A phenylalanine on a surface loop marks this site on 3-dehydroquinate dehydratase from Dictyoglomus turgidum. Beside it lie a strand with an exposed backbone edge and a helix bearing leucines and charged residues. Every structure and outcome here comes from computer modelling, not from an assay.

Target sequence: MIKVLVLHGPNLNLLGVREPNIYGRVDFQTLNNLILQKAKEREIEVEIKQSNFEGQLIDWIQEYRDWADAIIINPGALTHYSYSLRDALLAFGKPVIEVHISNIYKREEFRHHSVIAPVALGQISGFGVNSYLLALEAIFLYFNK

Starting binder sequence: GLRRLRALLKLAKVLFYDAEEAIKEVLGEEYLNGPDSSVAMEVEPTEDDDSLIMTITFFDKDGERGRIRIRVTPEDEQ

Computed backbone of the complex, before any changes:
């Protein structure tokens, strides 16, 4: 059974509360229920964690290093400048998929750059909750080739 | 070199067997075939190794909807 650590970075717990024109109307609980449902359909075991703290995300990456076959991470704004998070994901040494609910390439110029993308297998941006579901499908296909 | 050629061959498999299937399954066929939809694809080499980066960009009448970026490495079958 494929085991995936799903990490939500800063402010993702506010999904459905703020800026529906950017993030849609799906709330954080609904997002996580959809992730669990898709994972069940693909016989993927998931652990879902959220933190506003960079160090906590890093600690979970280290803690789950032996358990997880892959990581799906929405780093929030950390994607643009956190070399510490990048180094933790590189040290994980297994597939990482970076996801974003909004299309970061249609927003401010500084959001067009990701320091996570170079150490990730893929990046999926702008499909709402489906960015996570695409990541799960990609992981399923990656391991079942 | 040969490693770039192997990455290109693997990229074709990813595109036609994995990416199209995942897009249809999760997003729906209208992202590929809708009347106001279009798709652009770019492939570029990485500077640091023999990997290729494939970027699939989805558009509708209001502009760019989203992107999928995939890193394709010639020895990922290990």
């Amino acid at each position: 059974m494929i085991k995936v650590l799903v990490l939500h970075g800063p402010n993702l717990n506010l999904l459905g509360v703020r800026e529906p024109n950017i993030y849609g109307r799906v709330d954080f609980q609904t997002l996580n229920n959809l992730i669990l449902q898709k994972a069940k359909e693909r016989e993927i075991e998931v652990e879902i964690k959220q933190s506003n703290f960079e160090g906590q995300l890093i600690d979970w990456i280290q803690e789950y290093r032996d358990w997880a076959d892959a990581i799906i991470i929405n780093p929030g704004a950390l994607t643009h400048y956190s070399y510490s998070l990048r180094d933790a994901l590189l040290a994980f040494g297994k597939p990482v998929i970076e996801v974003h609910i909004s299309n970061i390439y249609k927003r401010e110029e500084f959001r067009h750059h990701s320091v996570i993308a170079p150490v990730a297998l893929g990046q999926i941006s702008g499909f709402g909750v489906n960015s996570y579901l695409l990541a799960l499908e990609a992981i399923f296909l990656y391991f079942n080739k | 070199g040969l490693r770039r050629l192997r990455a290109l061959l693997k990229l074709a498999k990813v595109l036609f067997y994995d990416a199209e299937e995942a897009i249809k399954e999760v997003l729906g066929e209208e992202y590929l075939n809708g009347p106001d939809s279009s798709v652009a694809m770019e492939v570029e080499p990485t500077e640091d190794d023999d990997s290729l980066i494939m970027t699939i960009t989805f558009f509708d009448k209001d502009g760019e909807r989203g992107r999928i970026r995939i890193r394709v490495t010639p020895e990922d079958e290990q």

In this 78-residue minibinder, Leu27, Tyr31, Phe58 and Ile68 surround that target phenylalanine, Phe127. The binder's first helix lies against the target helix, while its third strand pairs with target residues Leu121, Gln123 and Ser125. Each variant is built on the best design so far and compared with it.

## Variant 1: E64A, R67Q, R71H

The binder's loop residue Glu64 hydrogen-bonds to target Asn103. On the pairing strand, Arg67 rests against target Tyr105 and Arg71 against target Leu121.

Predicted affinity is essentially unchanged, and the starting design stays. Gln67 still meets the tyrosine, and the strand's backbone hydrogen bonds survive, which may explain the tolerance.

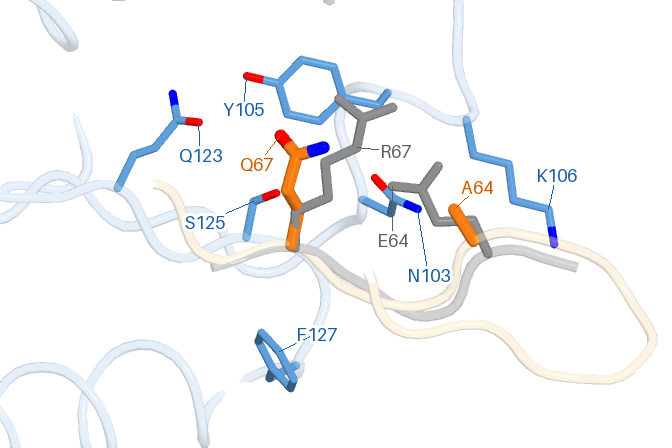
R67Q and E64A near target Asn103, Tyr105 and Ser125, with old side chains gray, new ones orange and target residues blue. The close-ups each come from a single predicted structure, whose polar contacts are dashed; the text goes by what most predictions agree on, which may be fewer bonds.

## Variant 2: A22Y, L27V

In the binder's first helix, Ala22 sits against target Glu137, and Leu27 contacts target Phe127, Asn130 and Leu134.

The pair is expected to reduce affinity sharply and is dropped. No reliable binding arrangement emerges. Tyrosine may crowd the helices, or valine may fall short of the phenylalanine.

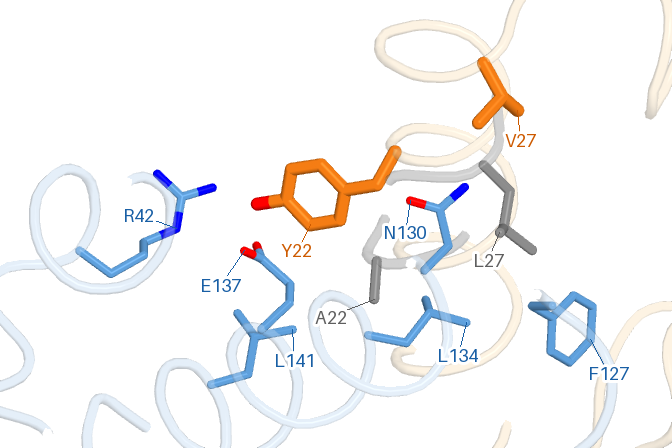
A22Y and L27V overlaid on the earlier design's pose, near target Phe127, Leu134 and Glu137.

## Variant 3: G66V, I68L

Both positions lie on the binder's pairing strand. Gly66 grazes target Asn103 and Ser125 through Phe127, while Ile68 nestles against target Ile124 and Phe127.

Predicted affinity falls steeply, so neither is kept. The model cannot place this binder with confidence. Valine may need too much room, and leucine, though as large as isoleucine, branches differently.

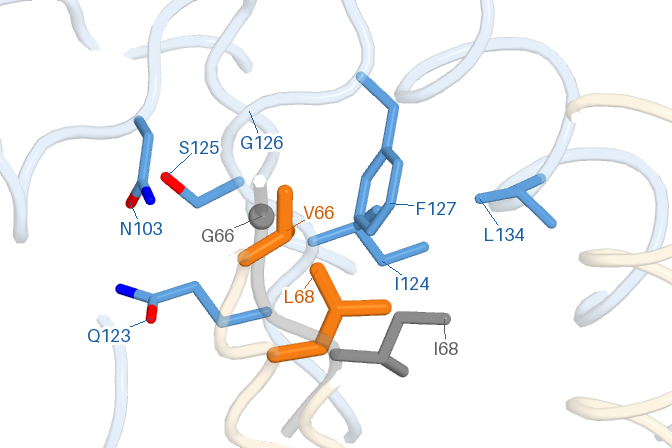
I68L and G66V overlaid on the earlier design's pose, near target Ile124, Gly126 and Phe127.

## Variant 4: E25M, R67A

The binder's helical Glu25 forms salt bridges with target Lys38 and Arg42, and Arg67 leans on target Tyr105.

A large decrease in predicted affinity rules this variant out. Met25 touches target Glu137 but cannot form salt bridges, and Ala67 keeps its backbone pairing without reaching the tyrosine. Either loss could be responsible.

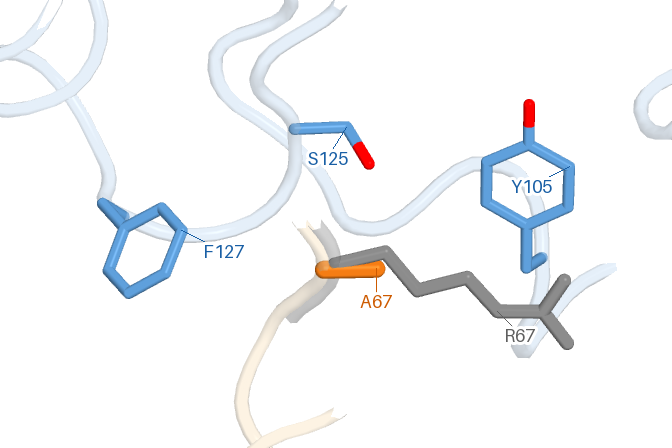
R67A beside target Tyr105, Ser125 and Phe127.

## Variant 5: I23V, V26I, I70R

On the binder's first helix, Ile23 brushes target Leu134, and Val26 contacts target Asn130, Leu133, Leu134 and Glu137. The strand residue Ile70 only skims target Leu121 and Gly122.

Predicted affinity increases, making this the best design so far. Val23 remains a light contact, Ile26 meets the same neighbors with an extra carbon, and Arg70 lies against target Leu121. Target Lys145 switches its salt bridge from binder Asp18 to Asp76. Fuller packing may help, though no single replacement can be credited.

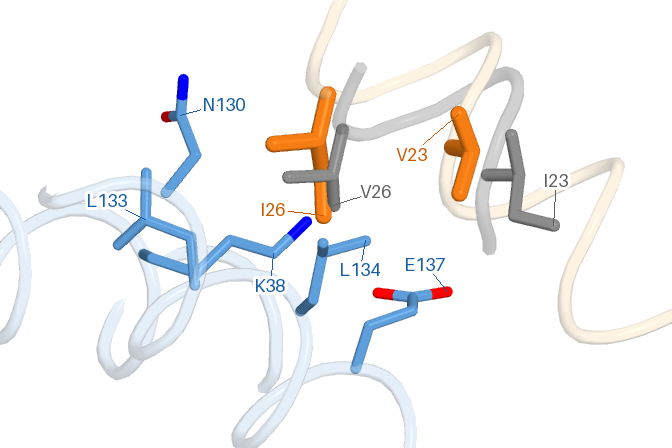
V26I and I23V facing target Asn130, Leu133, Leu134 and Glu137.

## Variant 6: V23E, Q78A

The binder's Val23 lightly touches target Leu134, and its terminal Gln78 just reaches target Lys145.

These replacements are expected to reduce affinity greatly and are discarded. The modelled complex is uncertain. One plausible cause is the cost of burying a charged glutamate beside nonpolar side chains.

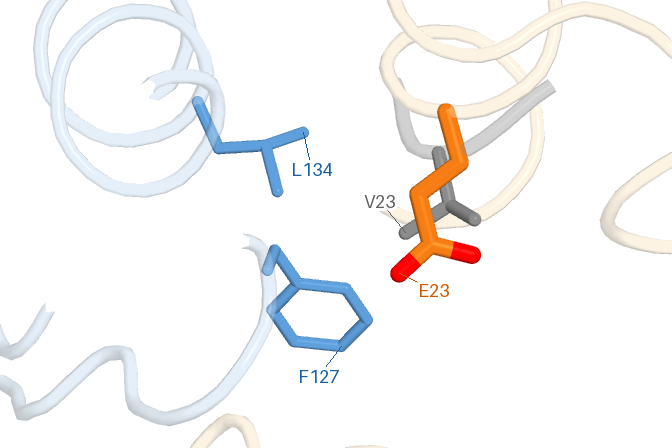
V23E near target Phe127 and Leu134.

## Variant 7: E64T, R69M, D76L

The binder's Glu64 contacts target Asn103 and Lys106, Arg69 pairs through its backbone with target Gln123, and Asp76, in the tail, bridges to target Lys145.

Predicted affinity decreases, and the variant is set aside. Met69 adds packing against target Gln123, but Thr64 has only a backbone hydrogen bond to target Lys106, and Leu76 finds no lasting partner. The lost polar contacts may together outweigh the gain.

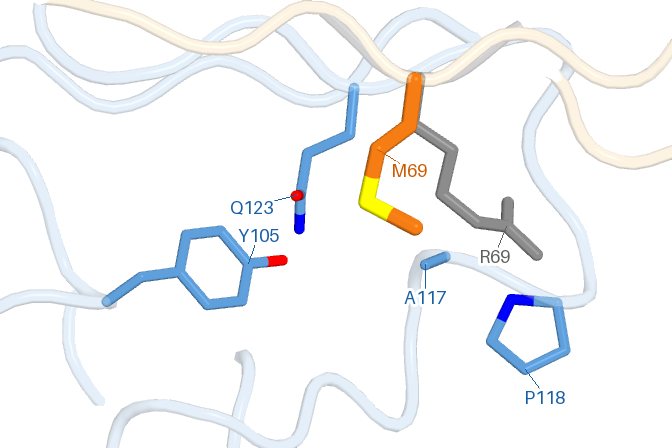
R69M near target Ala117, Pro118 and Gln123.

## Variant 8: D18R, G66L, R67K

In the binder, the helical Asp18 rests on target Leu141, Gly66 skirts the target's Phe127 loop, and Arg67 lies against target Tyr105.

The combination is rejected, with a large drop in predicted affinity and no dependable docking. Leucine at 66, like valine earlier, may be too bulky, although Arg18 could also repel target Lys145.

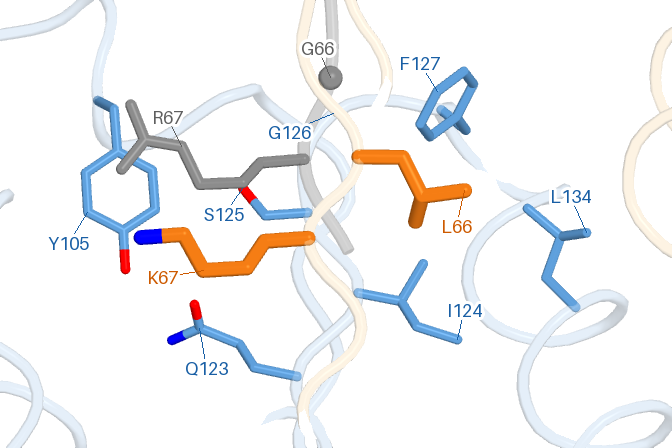
R67K and G66L near target Tyr105, Ser125, Gly126 and Phe127.

## Variant 9: R67W, R69W, R71E

These binder arginines pair through their backbones with target Ser125, Gln123 and Leu121, respectively. Arg67 also touches target Tyr105, and Arg71 hydrogen-bonds to the backbone of target Pro118.

Predicted affinity decreases greatly, so the arginines stay. Both tryptophans pack broadly, Trp67 reaching target Tyr105 and Trp69 target Ala117, while Glu71 loses the proline bond and binder Glu64 loosens from target Asn103. More contact need not mean a better fit, and removing so much positive charge may matter.

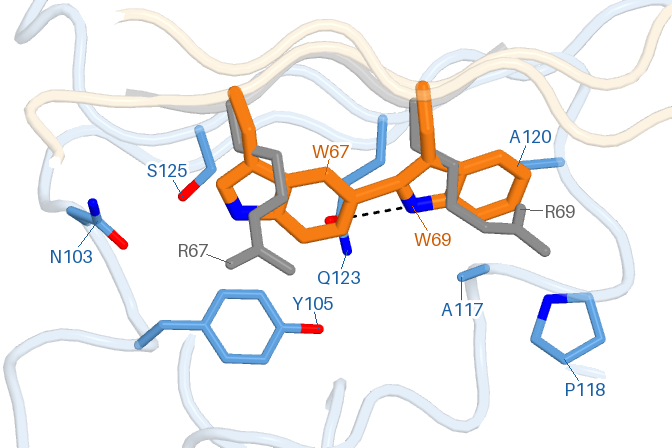
R67W and R69W near target Tyr105, Ala117, Gln123 and Ser125.

## Variant 10: R65H, I68M

On the binder's pairing strand, Arg65 grazes target Asn103 and Gly126, while Ile68 fits against target Ile124 and Phe127.

This pair is expected to reduce affinity substantially and is not retained. His65 now touches target Phe127, and Met68 extends to target Leu134, so the contacts alone do not explain the decline. Flexible methionine may support the strand less well than isoleucine.

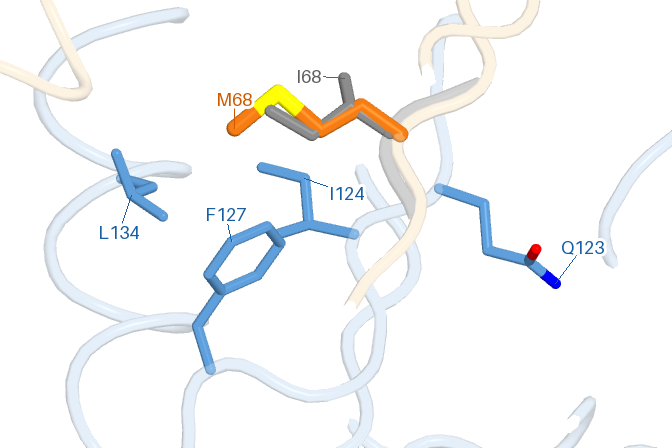
I68M among target Ile124, Phe127 and Leu134.

## Variant 11: G66A, R70P

The binder's Gly66 lies near target Gly126 and Phe127, and farther along the strand Arg70 rests on target Leu121.

Predicted affinity goes down, and the pair is left behind. Ala66 packs against both loop residues, but Pro70 nearly loses target Leu121, and the binder's Asp76 salt bridge disappears. Proline lacks a backbone NH and may distort the strand, which could mask any benefit from alanine.

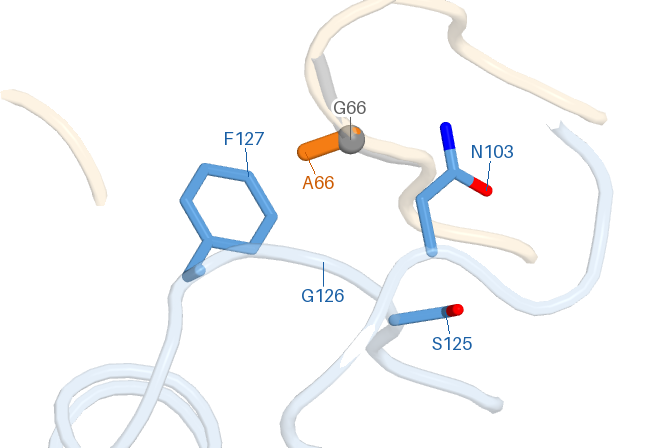
G66A beside target Gly126 and Phe127.

## Variant 12: R71M, D76K

The binder's Arg71 hydrogen-bonds to the backbone at target Pro118 and Leu121, while Asp76 pairs with target Lys145.

The expected reduction in affinity is large, and neither replacement is adopted. The binder has no convincing placement. Methionine's side chain cannot donate a hydrogen bond, and Lys76 may bring like charges together.

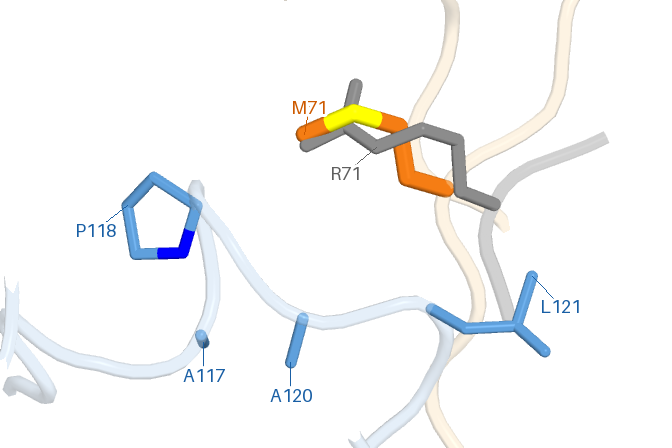
R71M near target Pro118, Ala120 and Leu121.

## Variant 13: E64Y, I68R, D76N

The binder's Glu64 bonds to target Asn103, Ile68 contacts target Ile124 and Phe127, and Asp76 bridges to target Lys145.

Predicted affinity plunges, leaving the best design so far in place. No trustworthy complex is modelled. Arginine's charge in the hydrophobic center is a likely culprit, though the other replacements may contribute.

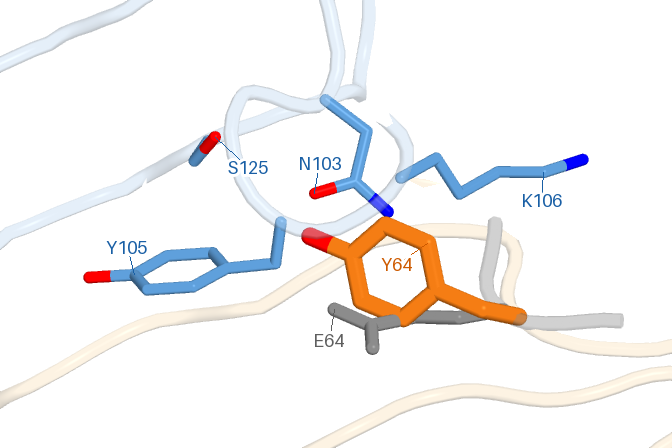
E64Y overlaid on the earlier design's pose, near target Asn103, Tyr105 and Lys106.

## Variant 14: E25D, E64M, R70K

In the binder, Glu25 forms a salt bridge with target Arg42, Glu64 touches target Asn103 and Lys106, and Arg70 contacts target Leu121.

Together these are expected to reduce affinity strongly, and they are abandoned. Met64 gains contact with target Tyr105, but Asp25 has no stable partner and Lys70 scarcely meets the leucine. Aspartate keeps the charge yet is apparently too short for the salt bridge.

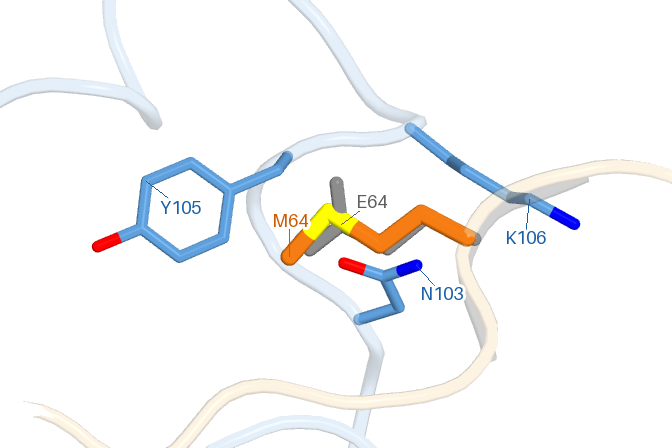
E64M near target Asn103, Tyr105 and Lys106.

## Variant 15: D18Q, G66A

The binder's Asp18 lies against target Leu141, and Gly66 makes only glancing contact with the target's Phe127 loop.

This pair is expected to enhance affinity greatly and becomes the best design so far. Ala66 packs against target Gly126 and Phe127, and binder Val23 settles against target Phe127 and Leu134. Gln18 hardly touches the target, and the binder's Asp76 salt bridge is lost. A methyl group plausibly fills a small gap, which would point to proline as the problem in variant 11, but glutamine's share is unresolved.

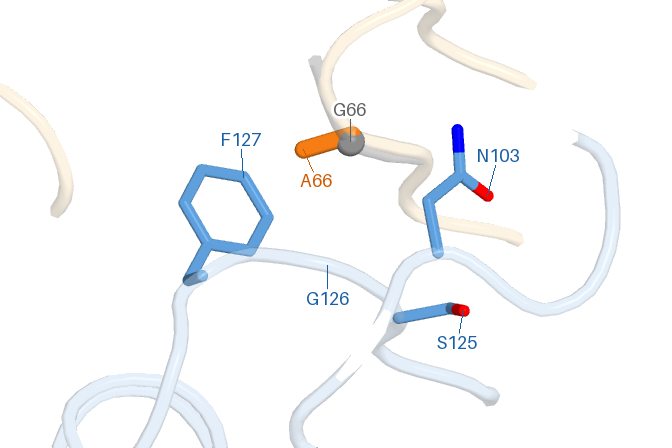
G66A near target Asn103, Ser125, Gly126 and Phe127.

## Variant 16: I26L, I68L, R71P

The binder's Ile26 contacts target Asn130, Leu133 and Leu134, Ile68 meets target Ile124 and Phe127, and Arg71 bonds to target Pro118 and Leu121.

Predicted affinity decreases sharply, and none is carried forward. The binding position becomes unclear. Proline may break the strand pairing, while the leucines may fit their niches poorly.

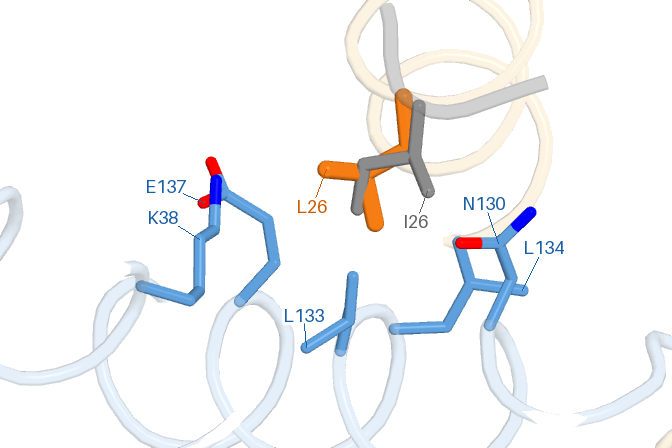
I26L facing target Asn130, Leu133 and Leu134.

Variant 15 is the best design overall. It carries D18Q, I23V, V26I, G66A and I70R, with a confidently modelled interface and much higher predicted affinity than the starting design.

Final binder sequence: GLRRLRALLKLAKVLFYQAEEAVKEILGEEYLNGPDSSVAMEVEPTEDDDSLIMTITFFDKDGERARIRRRVTPEDEQ

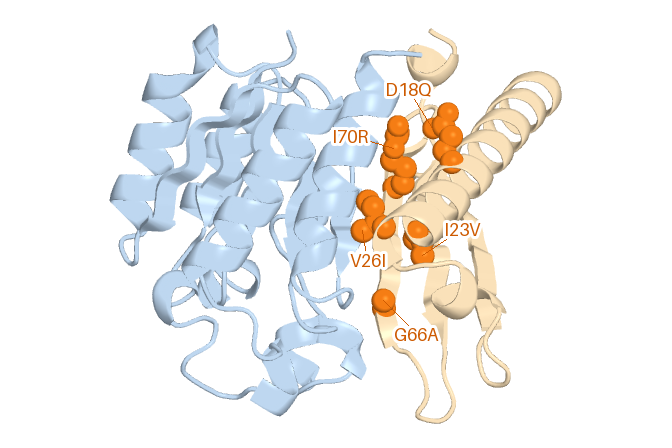
The final complex, with the target pale blue, the binder pale orange and side chains that differ from the start as orange spheres.

The predictions favor a close hydrophobic fit around target Phe127, supplied by binder Val23, Leu27, Tyr31, Phe58, Ile68 and a small alanine at 66. Binder Ile26 covers target Leu133 and Leu134, with a compact Ala22 against target Glu137. They also favor an intact strand at binder positions 67 to 71, with long polar side chains reaching target Tyr105, Pro118 and Leu121. At the margins, binder Glu25 has the length and charge for target Arg42, whereas the Asp76 salt bridge appears dispensable.

Because replacements always came in groups, the cautions are inferences. The predictions argue against charge at binder positions 23 and 68, any departure from isoleucine at 68, bulk at 22 or 66, and proline or paired tryptophans in the strand.